Client: Which surface of the target does this nanobody cover?

Consultant: A mostly helical patch on the probable GTP-binding protein EngB from Tepidimonas, where hydrophobic side chains lie among polar ones. Every structure here is predicted, and every verdict on binding is computed from those structures, not measured.

Client: The target sequence is: MDHTPPSPAQAHAWLHTARFLTEAPQLRDLPVLSVPEIAFVGRSNAGKSTCINTLAQQRQLAFASKMPGRTQSIVLFAVGKQGTTDAVLADLPGYGYAAVPQAAKRRWQQVMANYLVSRPNLRAVVLLADARLGLTELDEALLDVIRPRVEQEMPFLVLLTKADKLSRQEQAKALSVARLQTRGGDAMLFSALKRIGVDEVAQRLWQWGRPAP

The starting nanobody, numbered sequentially along its chain, is: QVQLVESGGGLVQAGDSLRVSCAGSGFTFRRYVMGWFRQAPGKEREFVASIISTKFKFYADSVRGRFTISRDNAESMMYLQMNSLKPEDTAVYYCAALKYGGGGVFGEENYAYWGQGTQVTVSS

This is the structural model for those sequences.
Amino acid sequence: MDHTPPSPAQAHAWLHTARFLTEAPQLRDLPVLSVPEIAFVGRSNAGKSTCINTLAQQRQLAFASKMPGRTQSIVLFAVGKQGTTDAVLADLPGYGYAAVPQAAKRRWQQVMANYLVSRPNLRAVVLLADARLGLTELDEALLDVIRPRVEQEMPFLVLLTKADKLSRQEQAKALSVARLQTRGGDAMLFSALKRIGVDEVAQRLWQWGRPAP
Amino acid sequence: QVQLVESGGGLVQAGDSLRVSCAGSGFTFRRYVMGWFRQAPGKEREFVASIISTKFKFYADSVRGRFTISRDNAESMMYLQMNSLKPEDTAVYYCAALKYGGGGVFGEENYAYWGQGTQVTVSS
């Protein structure tokens, strides 16, 4: 059971149960949890909130600040039918937003690095990168942070977002480059608008949200 | 067997600089968060600084701007450069290593491996 992929409909129904659990400015303020946690990371303009909302089939579950300087938090969403918590989705603050002061950027990068390295129940990381840009220097820095966990079998997935903006040839190139940057790791094309990769990601999240065998 | 060995402690005057070092062996150094803690006489051990990879550095407020943590993964070494030393910096300085997934860089209870410490004494 725990290794059989669900249908897309089953995965989406499960993700549709997502609801706000808590938010905190840093790791030490988060609750201690034992269920699988799946973190979403990426630059502030990479479409992370849209991705989470599309996967959960909820318009306003996750929010992205459109105004510079808005307070940044780690936001947890519980997932599970009938009020149970099978897993948690973690929406980490976007990074690399140009209008934010340098000190605030540095602090949030430090908060994210501490979380990614230290969170005991972290099961998987989803990195969102705009397909037109690929992985930026900051994305690669965070990949280097989590590499020891990935080497010890933590799942890691790059979602190349806004793939509908690229031709098929450009999509294939972006995917090939991303796989090289992750040293043969997982990468997928994604578009909320055209629903590219939506079902496949939902199925991955369901599988990662299961108890360890 | 994991070993962490500090060196470079000593007696200095207020305003001086000192660099302490930590040599790691028996584990894959680059796969650990490294940290410095200190314990003054009669006080509990407190966080000083921590470093994830080579880029993400964390400091206690009392040392921010004066101390710089760094590491050399190829040589399995961590360093703490201590500038503008004050008598209140007098302590035994401990090197520590944190396994990934261990609960955060600030809590001493999260660090799995510890050195024996090196004494730093700052006279007025």
């Amino acid at each position: 059971m725990d290794h059989t992929p669900p249908s897309p409909a089953q995965a989406h129904a499960w993700l549709h149960t997502a609801r706000f659990l808590t938010e905190a400015p840093q790791l030490r303020d988060l609750p201690v949890l034992s269920v699988p946690e799946i973190a979403f990371v990426g630059r502030s303009n990479a479409g992370k909130s849209t991705c989470i909302n599309t996967l959960a089939q909820q318009r306003q579950l996750a929010f992205a600040s459109k105004m510079p300087g808005r307070t940044q938090s780690i936001v947890l969403f519980a997932v599970g039918k009938q009020g149970t918590t099978d897993a948690v989705l973690a929406d980490l603050p976007g990074y690399g937003y140009a209008a934010v002061p340098q000190a605030a950027k540095r602090r949030w990068q430090q908060v994210m690095a501490n979380y990614l390295v230290s969170r005991p129940n972290l099961r998987a990381v989803v990195l969102l990168a705009d397909a037109r840009l690929g992985l930026t220097e900051l994305d690669e820095a965070l990949l280097d942070v989590i590499r020891p966990r990935v080497e010890q079998e933590m799942p890691f997935l790059v979602l190349l977002t806004k793939a509908d903006k690229l031709s098929r040839q450009e999509q294939a190139k972006a995917l090939s480059v991303a796989r090289l940057q992750t040293r043969g790791g997982d990468a997928m094309l994604f578009s909320a608008l055209k629903r590219i990769g939506v079902d496949e990601v939902a199925q991955r999240l369901w599988q990662w949200g299961r108890p360890a065998p | 067997q994991v070993q962490l060995v500090e060196s470079g402690g000593g007696l200095v005057q207020a305003g001086d600089s000192l660099r302490v070092s930590c040599a790691g062996s028996g584990f894959t150094f680059r796969r650990y968060v490294m940290g410095w803690f200190r314990q003054a006489p009669g006080k509990e051990r407190e966080f000083v600084a921590s470093i994830i990879s080579t880029k993400f550095k964390f400091y206690a407020d009392s040392v921010r701007g004066r101390f710089t943590i760094s590491r050399d993964n190829a040589e399995s070494m961590m360093y703490l450069q201590m500038n503008s030393l004050k008598p209140e910096d007098t302590a035994v300085y401990y090197c520590a290593a944190l396994k990934y997934g261990g609960g955060g860089v600030f809590g001493e209870e999260n660090y799995a491996y510890w050195g024996q410490g090196t004494q730093v004494t700052v006279s007025s």

What does p.Val33Tyr do in the binder's CDR1?

Consultant: The modelled interface deteriorates sharply. Valine only grazes target Val117, and with tyrosine the nanobody has no reliable placement. The ring is probably too large for the space.

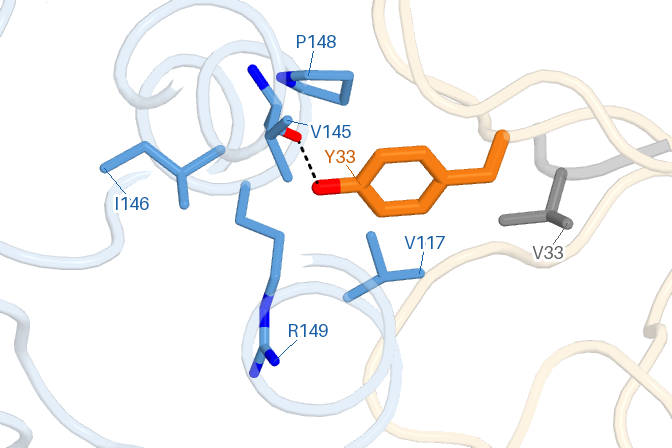
The p.Val33Tyr site with target Val117, Val145 and Pro148, showing the old side chain in gray, the new in orange and target residues in blue. Throughout, dashed lines are the polar contacts of just the one model drawn; the description keeps to bonds found in a majority of the models.

Client: And p.Arg30Ser, also in CDR1?

Consultant: The modelled interface is essentially unchanged. A salt bridge to target Glu151 gives way to a light touch on Pro148, suggesting that this bridge matters little. The starting design remains the current lead.

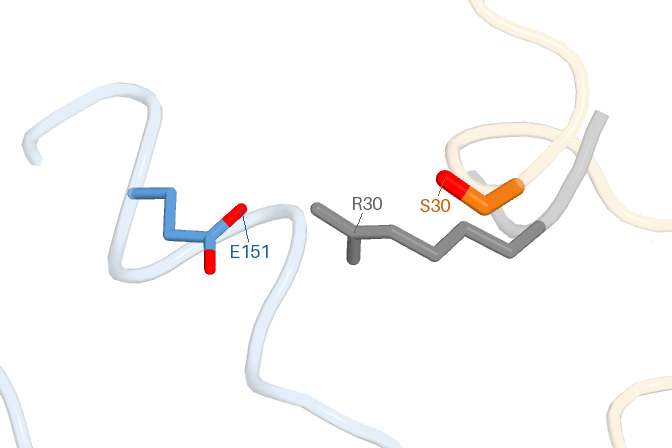
The p.Arg30Ser substitution with target Glu151.

Client: What about p.Tyr100Ile/p.Gly102Gln/p.Gly104Ser in CDR3?

Consultant: The modelled interface deteriorates. Isoleucine still rests against target Val117, Pro148 and Arg149, but lacks tyrosine's hydrogen bond to the Val145 backbone. Both glycine replacements stay in marginal contact. The lost bond may matter, though this step cannot isolate it.

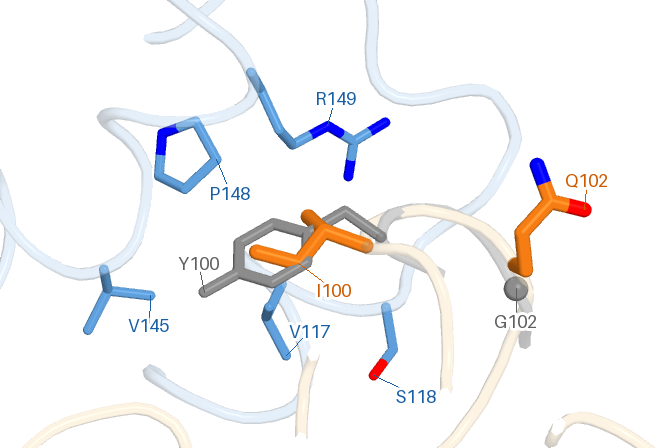
The p.Tyr100Ile/p.Gly102Gln substitutions with target Val117, Ser118, Val145, Pro148 and Arg149.

Client: How does p.Arg31Lys/p.Ile52Leu/p.Tyr100Arg fare, with a substitution in each CDR?

Consultant: The modelled interface deteriorates greatly, and no dependable pose emerges. Binder Arg31 had paired with target Glu151, while binder Ile52 and Tyr100 both covered target Val117. A charge on that hydrophobic patch could be costly, but the other substitutions may contribute.

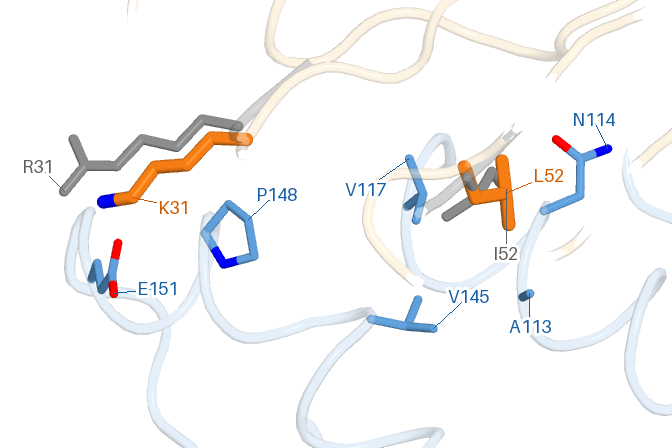
The p.Arg31Lys/p.Ile52Leu substitutions, laid onto the earlier pose, with target Ala113, Val117, Val145 and Glu151.

Client: And p.Phe56Tyr/p.Tyr100Arg/p.Gly103Ala?

Consultant: Again the modelled interface deteriorates severely, leaving the placement uncertain. Originally, CDR2's Phe56 lies against target Gln109, Ala113 and Val145, and binder Gly103 bonds backbone to backbone with target Ser118. Arginine at binder position 100 is common to this step and the previous one, making it a suspect without proof.

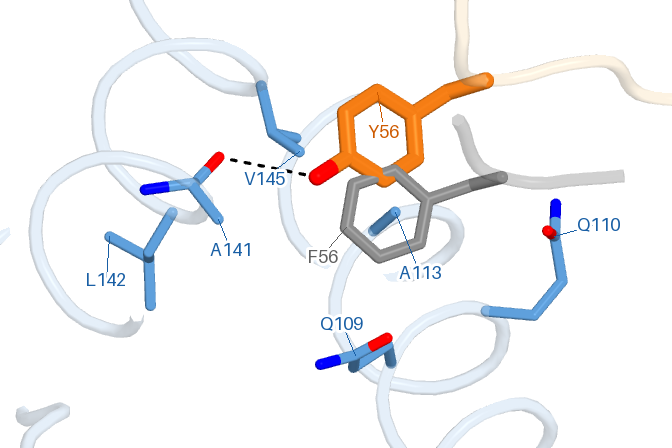
The p.Phe56Tyr substitution with target Gln109, Ala113 and Val145.

Client: What happens with p.Val33Ile?

Consultant: The modelled interface improves, and this becomes the current lead. Isoleucine settles against target Val117, which valine hardly reached, and binder Phe56 gains contact with target Leu142. One extra carbon seems to fill a gap too small for tyrosine.

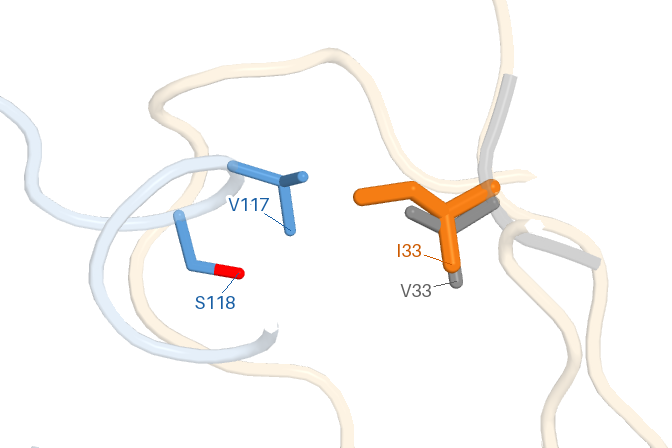
The p.Val33Ile substitution with target Val117 and Ser118.

Client: What does p.Gly104Glu do in CDR3?

Consultant: The modelled interface deteriorates. Glycine skimmed target Leu27, Asn114 and Ser118, whereas glutamate leans on target Arg28. Binder Gly103 gains a hydrogen bond to target Ser118, but binder Gly102 loses the backbone bond it makes there in the current lead. Reaching the arginine may shift the loop, despite the complementary charges.

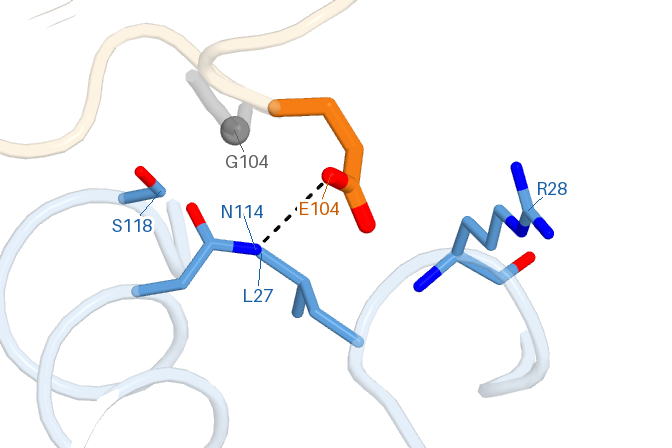
The p.Gly104Glu substitution with target Leu27, Arg28, Asn114 and Ser118.

Client: And p.Gly102Ala/p.Gly107Phe, in the same loop?

Consultant: Here the modelled interface deteriorates markedly. Phenylalanine reaches target Arg28 from a position with no lasting contact before. Alanine loses the backbone bond to target Ser118, although binder Gly103 gains one. Either replacement might disturb a loop shape that glycine permits.

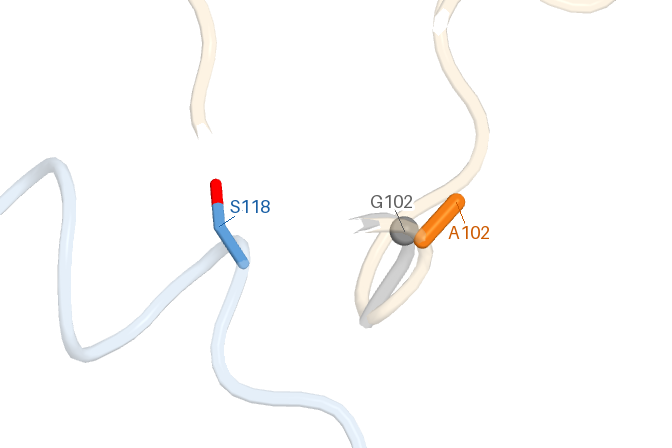
The p.Gly102Ala substitution with target Ser118.

Client: What about p.Gly101Gln?

Consultant: The modelled interface deteriorates steeply. This CDR3 glycine bonds backbone to backbone with target Val117, and the glutamine variant finds no convincing pose. Such a close approach may leave no room for a side chain.

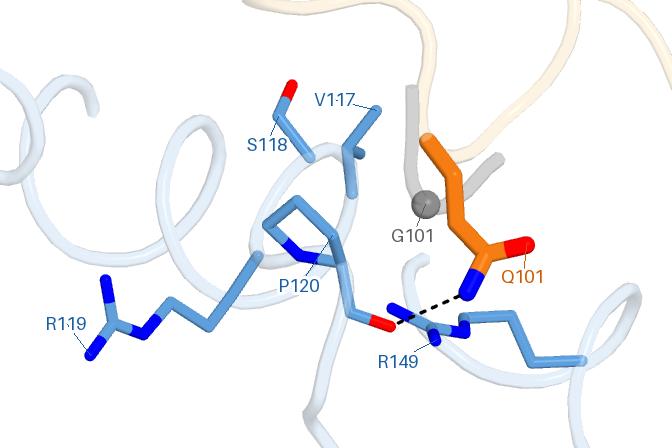
The p.Gly101Gln substitution with target Val117, Ser118 and Arg149.

Client: And p.Gly101Thr?

Consultant: With threonine too, the modelled interface deteriorates sharply and the placement is unreliable. Since a shorter side chain also fails, the bond to target Val117 probably depends on glycine's small size or the backbone angles it allows.

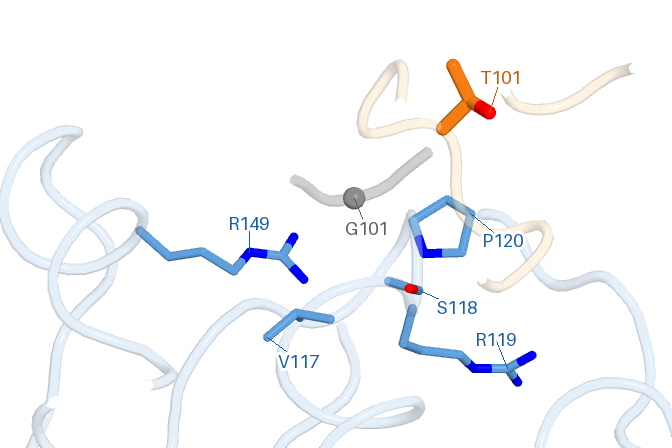
The p.Gly101Thr substitution, laid onto the earlier pose, with target Val117, Ser118 and Arg149.

Client: How does p.Ile52Val/p.Tyr100Phe/p.Gly102Thr compare?

Consultant: The modelled interface deteriorates. Valine no longer reaches target Ala113, phenylalanine lacks the hydroxyl that bonded to target Val145, and threonine gives up the backbone bond to target Ser118. Neighbouring contacts are both gained and lost, so no single substitution can be blamed.

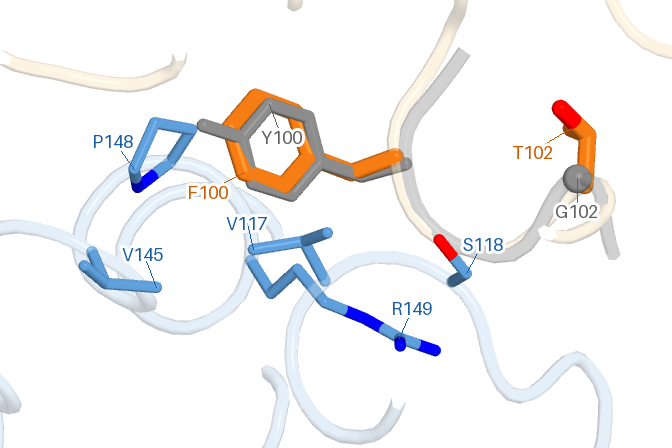
The p.Tyr100Phe/p.Gly102Thr substitutions with target Val117, Ser118 and Val145.

Client: What comes of p.Ser53Tyr/p.Gly104Asn/p.Phe106Lys?

Consultant: The modelled interface deteriorates heavily, with no trustworthy pose. All three original residues made only glancing contact: CDR2's serine with target Val145, and the CDR3 pair around target Asn114. Those contacts do not explain so large a loss.

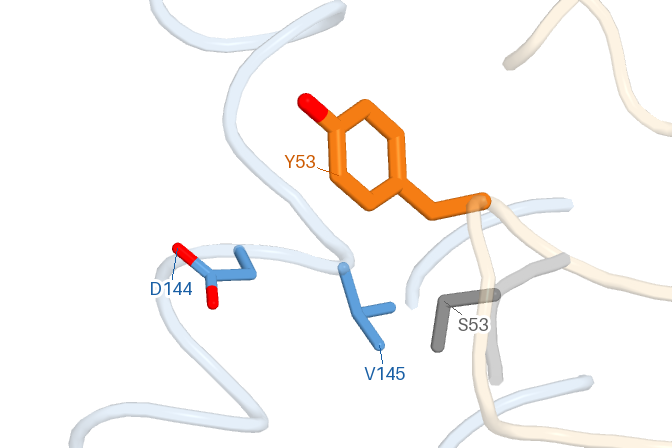
The p.Ser53Tyr substitution, laid onto the earlier pose, with target Asp144 and Val145.

Client: And p.Gly103Val alone?

Consultant: The modelled interface deteriorates greatly. The backbone bond to target Ser118 disappears, and CDR2 contacts change: binder Ile52 leaves target Ala113 and Val117, while binder Lys55 gains a salt bridge to target Glu137. A branched side chain in this turn may displace the nanobody.

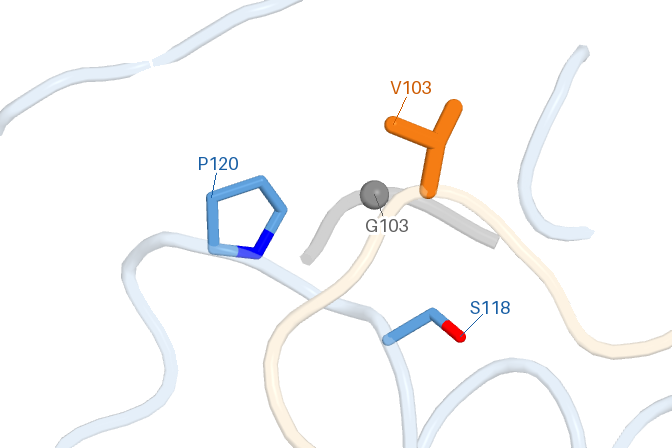
The p.Gly103Val substitution with target Ser118 and Pro120.

Client: What about p.Arg30Lys/p.Arg31Asn/p.Leu98Gly, spanning CDR1 and CDR3?

Consultant: The modelled interface improves, so all three join the current lead. Both salt bridges to target Glu151 vanish, asparagine keeps the contact with target Pro148, and glycine drops leucine's faint touch on target Ser118. Binder Ile52 trades target Ala113 and Val145 for Asn114, while binder Phe56 and Phe106 reach target Gln110 and Arg28, respectively. The gain may come from this reseating, but its source is not isolated.

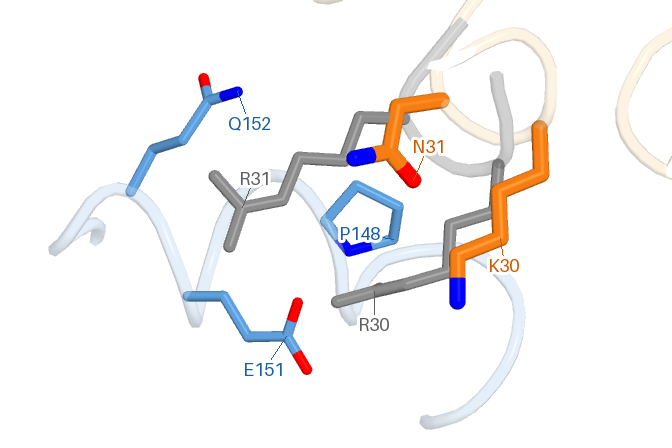
The p.Arg30Lys/p.Arg31Asn substitutions with target Pro148, Glu151 and Gln152.

Client: And p.Ile33Leu/p.Gly102Arg/p.Phe106Trp?

Consultant: The modelled interface deteriorates severely. Leucine loses hold of target Val117, and tryptophan only brushes target Arg28, where phenylalanine sat closely. Arginine keeps the backbone bond to target Ser118, so lost packing is a plausible explanation.

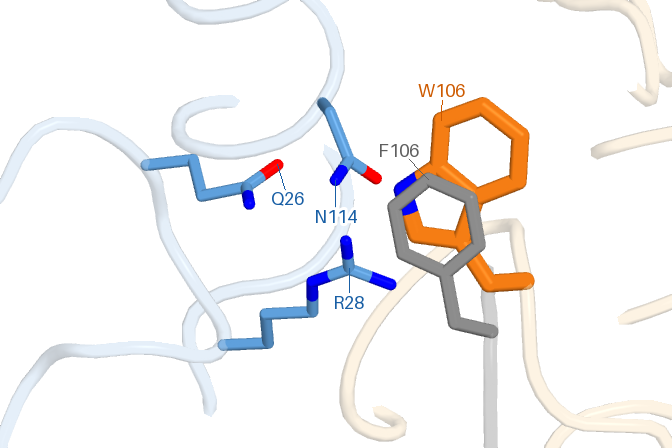
The p.Phe106Trp substitution with target Gln26, Arg28 and Asn114.

Client: What does p.Lys55Gly/p.Gly104Asp do?

Consultant: The modelled interface improves greatly, and both substitutions are kept. Aspartate hydrogen-bonds to target Asn114, which glycine merely skimmed. CDR2 position 55 has no stable contact before or after, but binder Thr54 now engages target Asp144 and Pro148. Binder Ile52 returns from target Asn114 to Val145, and binder Asn31 leaves target Pro148. Aspartate may fit better than the longer glutamate, and glycine may relax CDR2, but their effects cannot be separated.

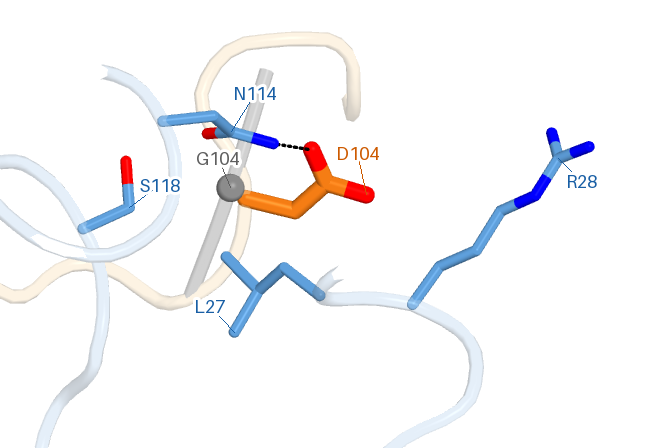
The p.Gly104Asp substitution with target Leu27, Arg28, Asn114 and Ser118.

Client: Which design is best overall?

Consultant: The one carrying p.Arg30Lys/p.Arg31Asn/p.Val33Ile/p.Lys55Gly/p.Leu98Gly/p.Gly104Asp. Its modelled interface improves greatly on the start and is predicted with confidence.

Its sequence is: QVQLVESGGGLVQAGDSLRVSCAGSGFTFKNYIMGWFRQAPGKEREFVASIISTGFKFYADSVRGRFTISRDNAESMMYLQMNSLKPEDTAVYYCAAGKYGGGDVFGEENYAYWGQGTQVTVSS

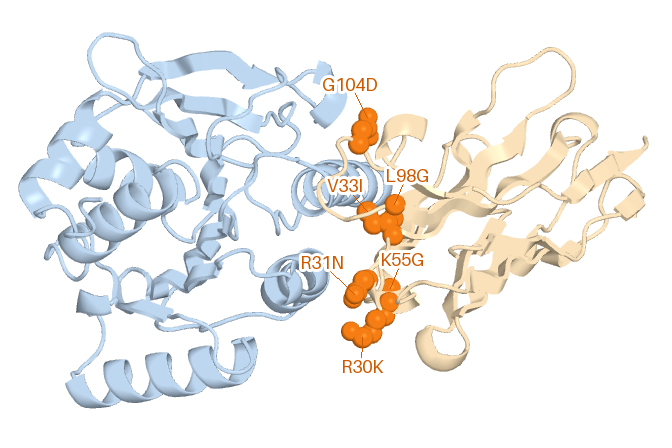
The whole final complex, with the target pale blue, the binder pale orange and side chains that differ from the start as orange spheres.

Client: So what does this target want from a binder?

Consultant: The predictions favor hydrophobic cover over target Ala113, Val117, Val145 and Pro148, supplied by binder Ile33 and Ile52 and the aromatic Phe56, Phe58 and Tyr100. Shape matters at binder position 33: isoleucine beats valine, tyrosine fares far worse, and leucine loses the contact in a combined step.

They also favor a CDR3 backbone lying close enough to hydrogen-bond with target Val117 and Ser118. That calls for glycine at binder positions 101 and 103, and perhaps 102, which never changes alone. Nearby, binder Asp104 offers a short polar partner for target Asn114, favored together with binder Gly55, while binder Val105 and Phe106 rest against that same asparagine.

Salt bridges to target Glu151 appear dispensable, and a new peripheral contact does not ensure a gain. The predictions argue against bulk in the glycine turn, glutamate at binder position 104 and, on the evidence of combined substitutions only, replacing binder Tyr100.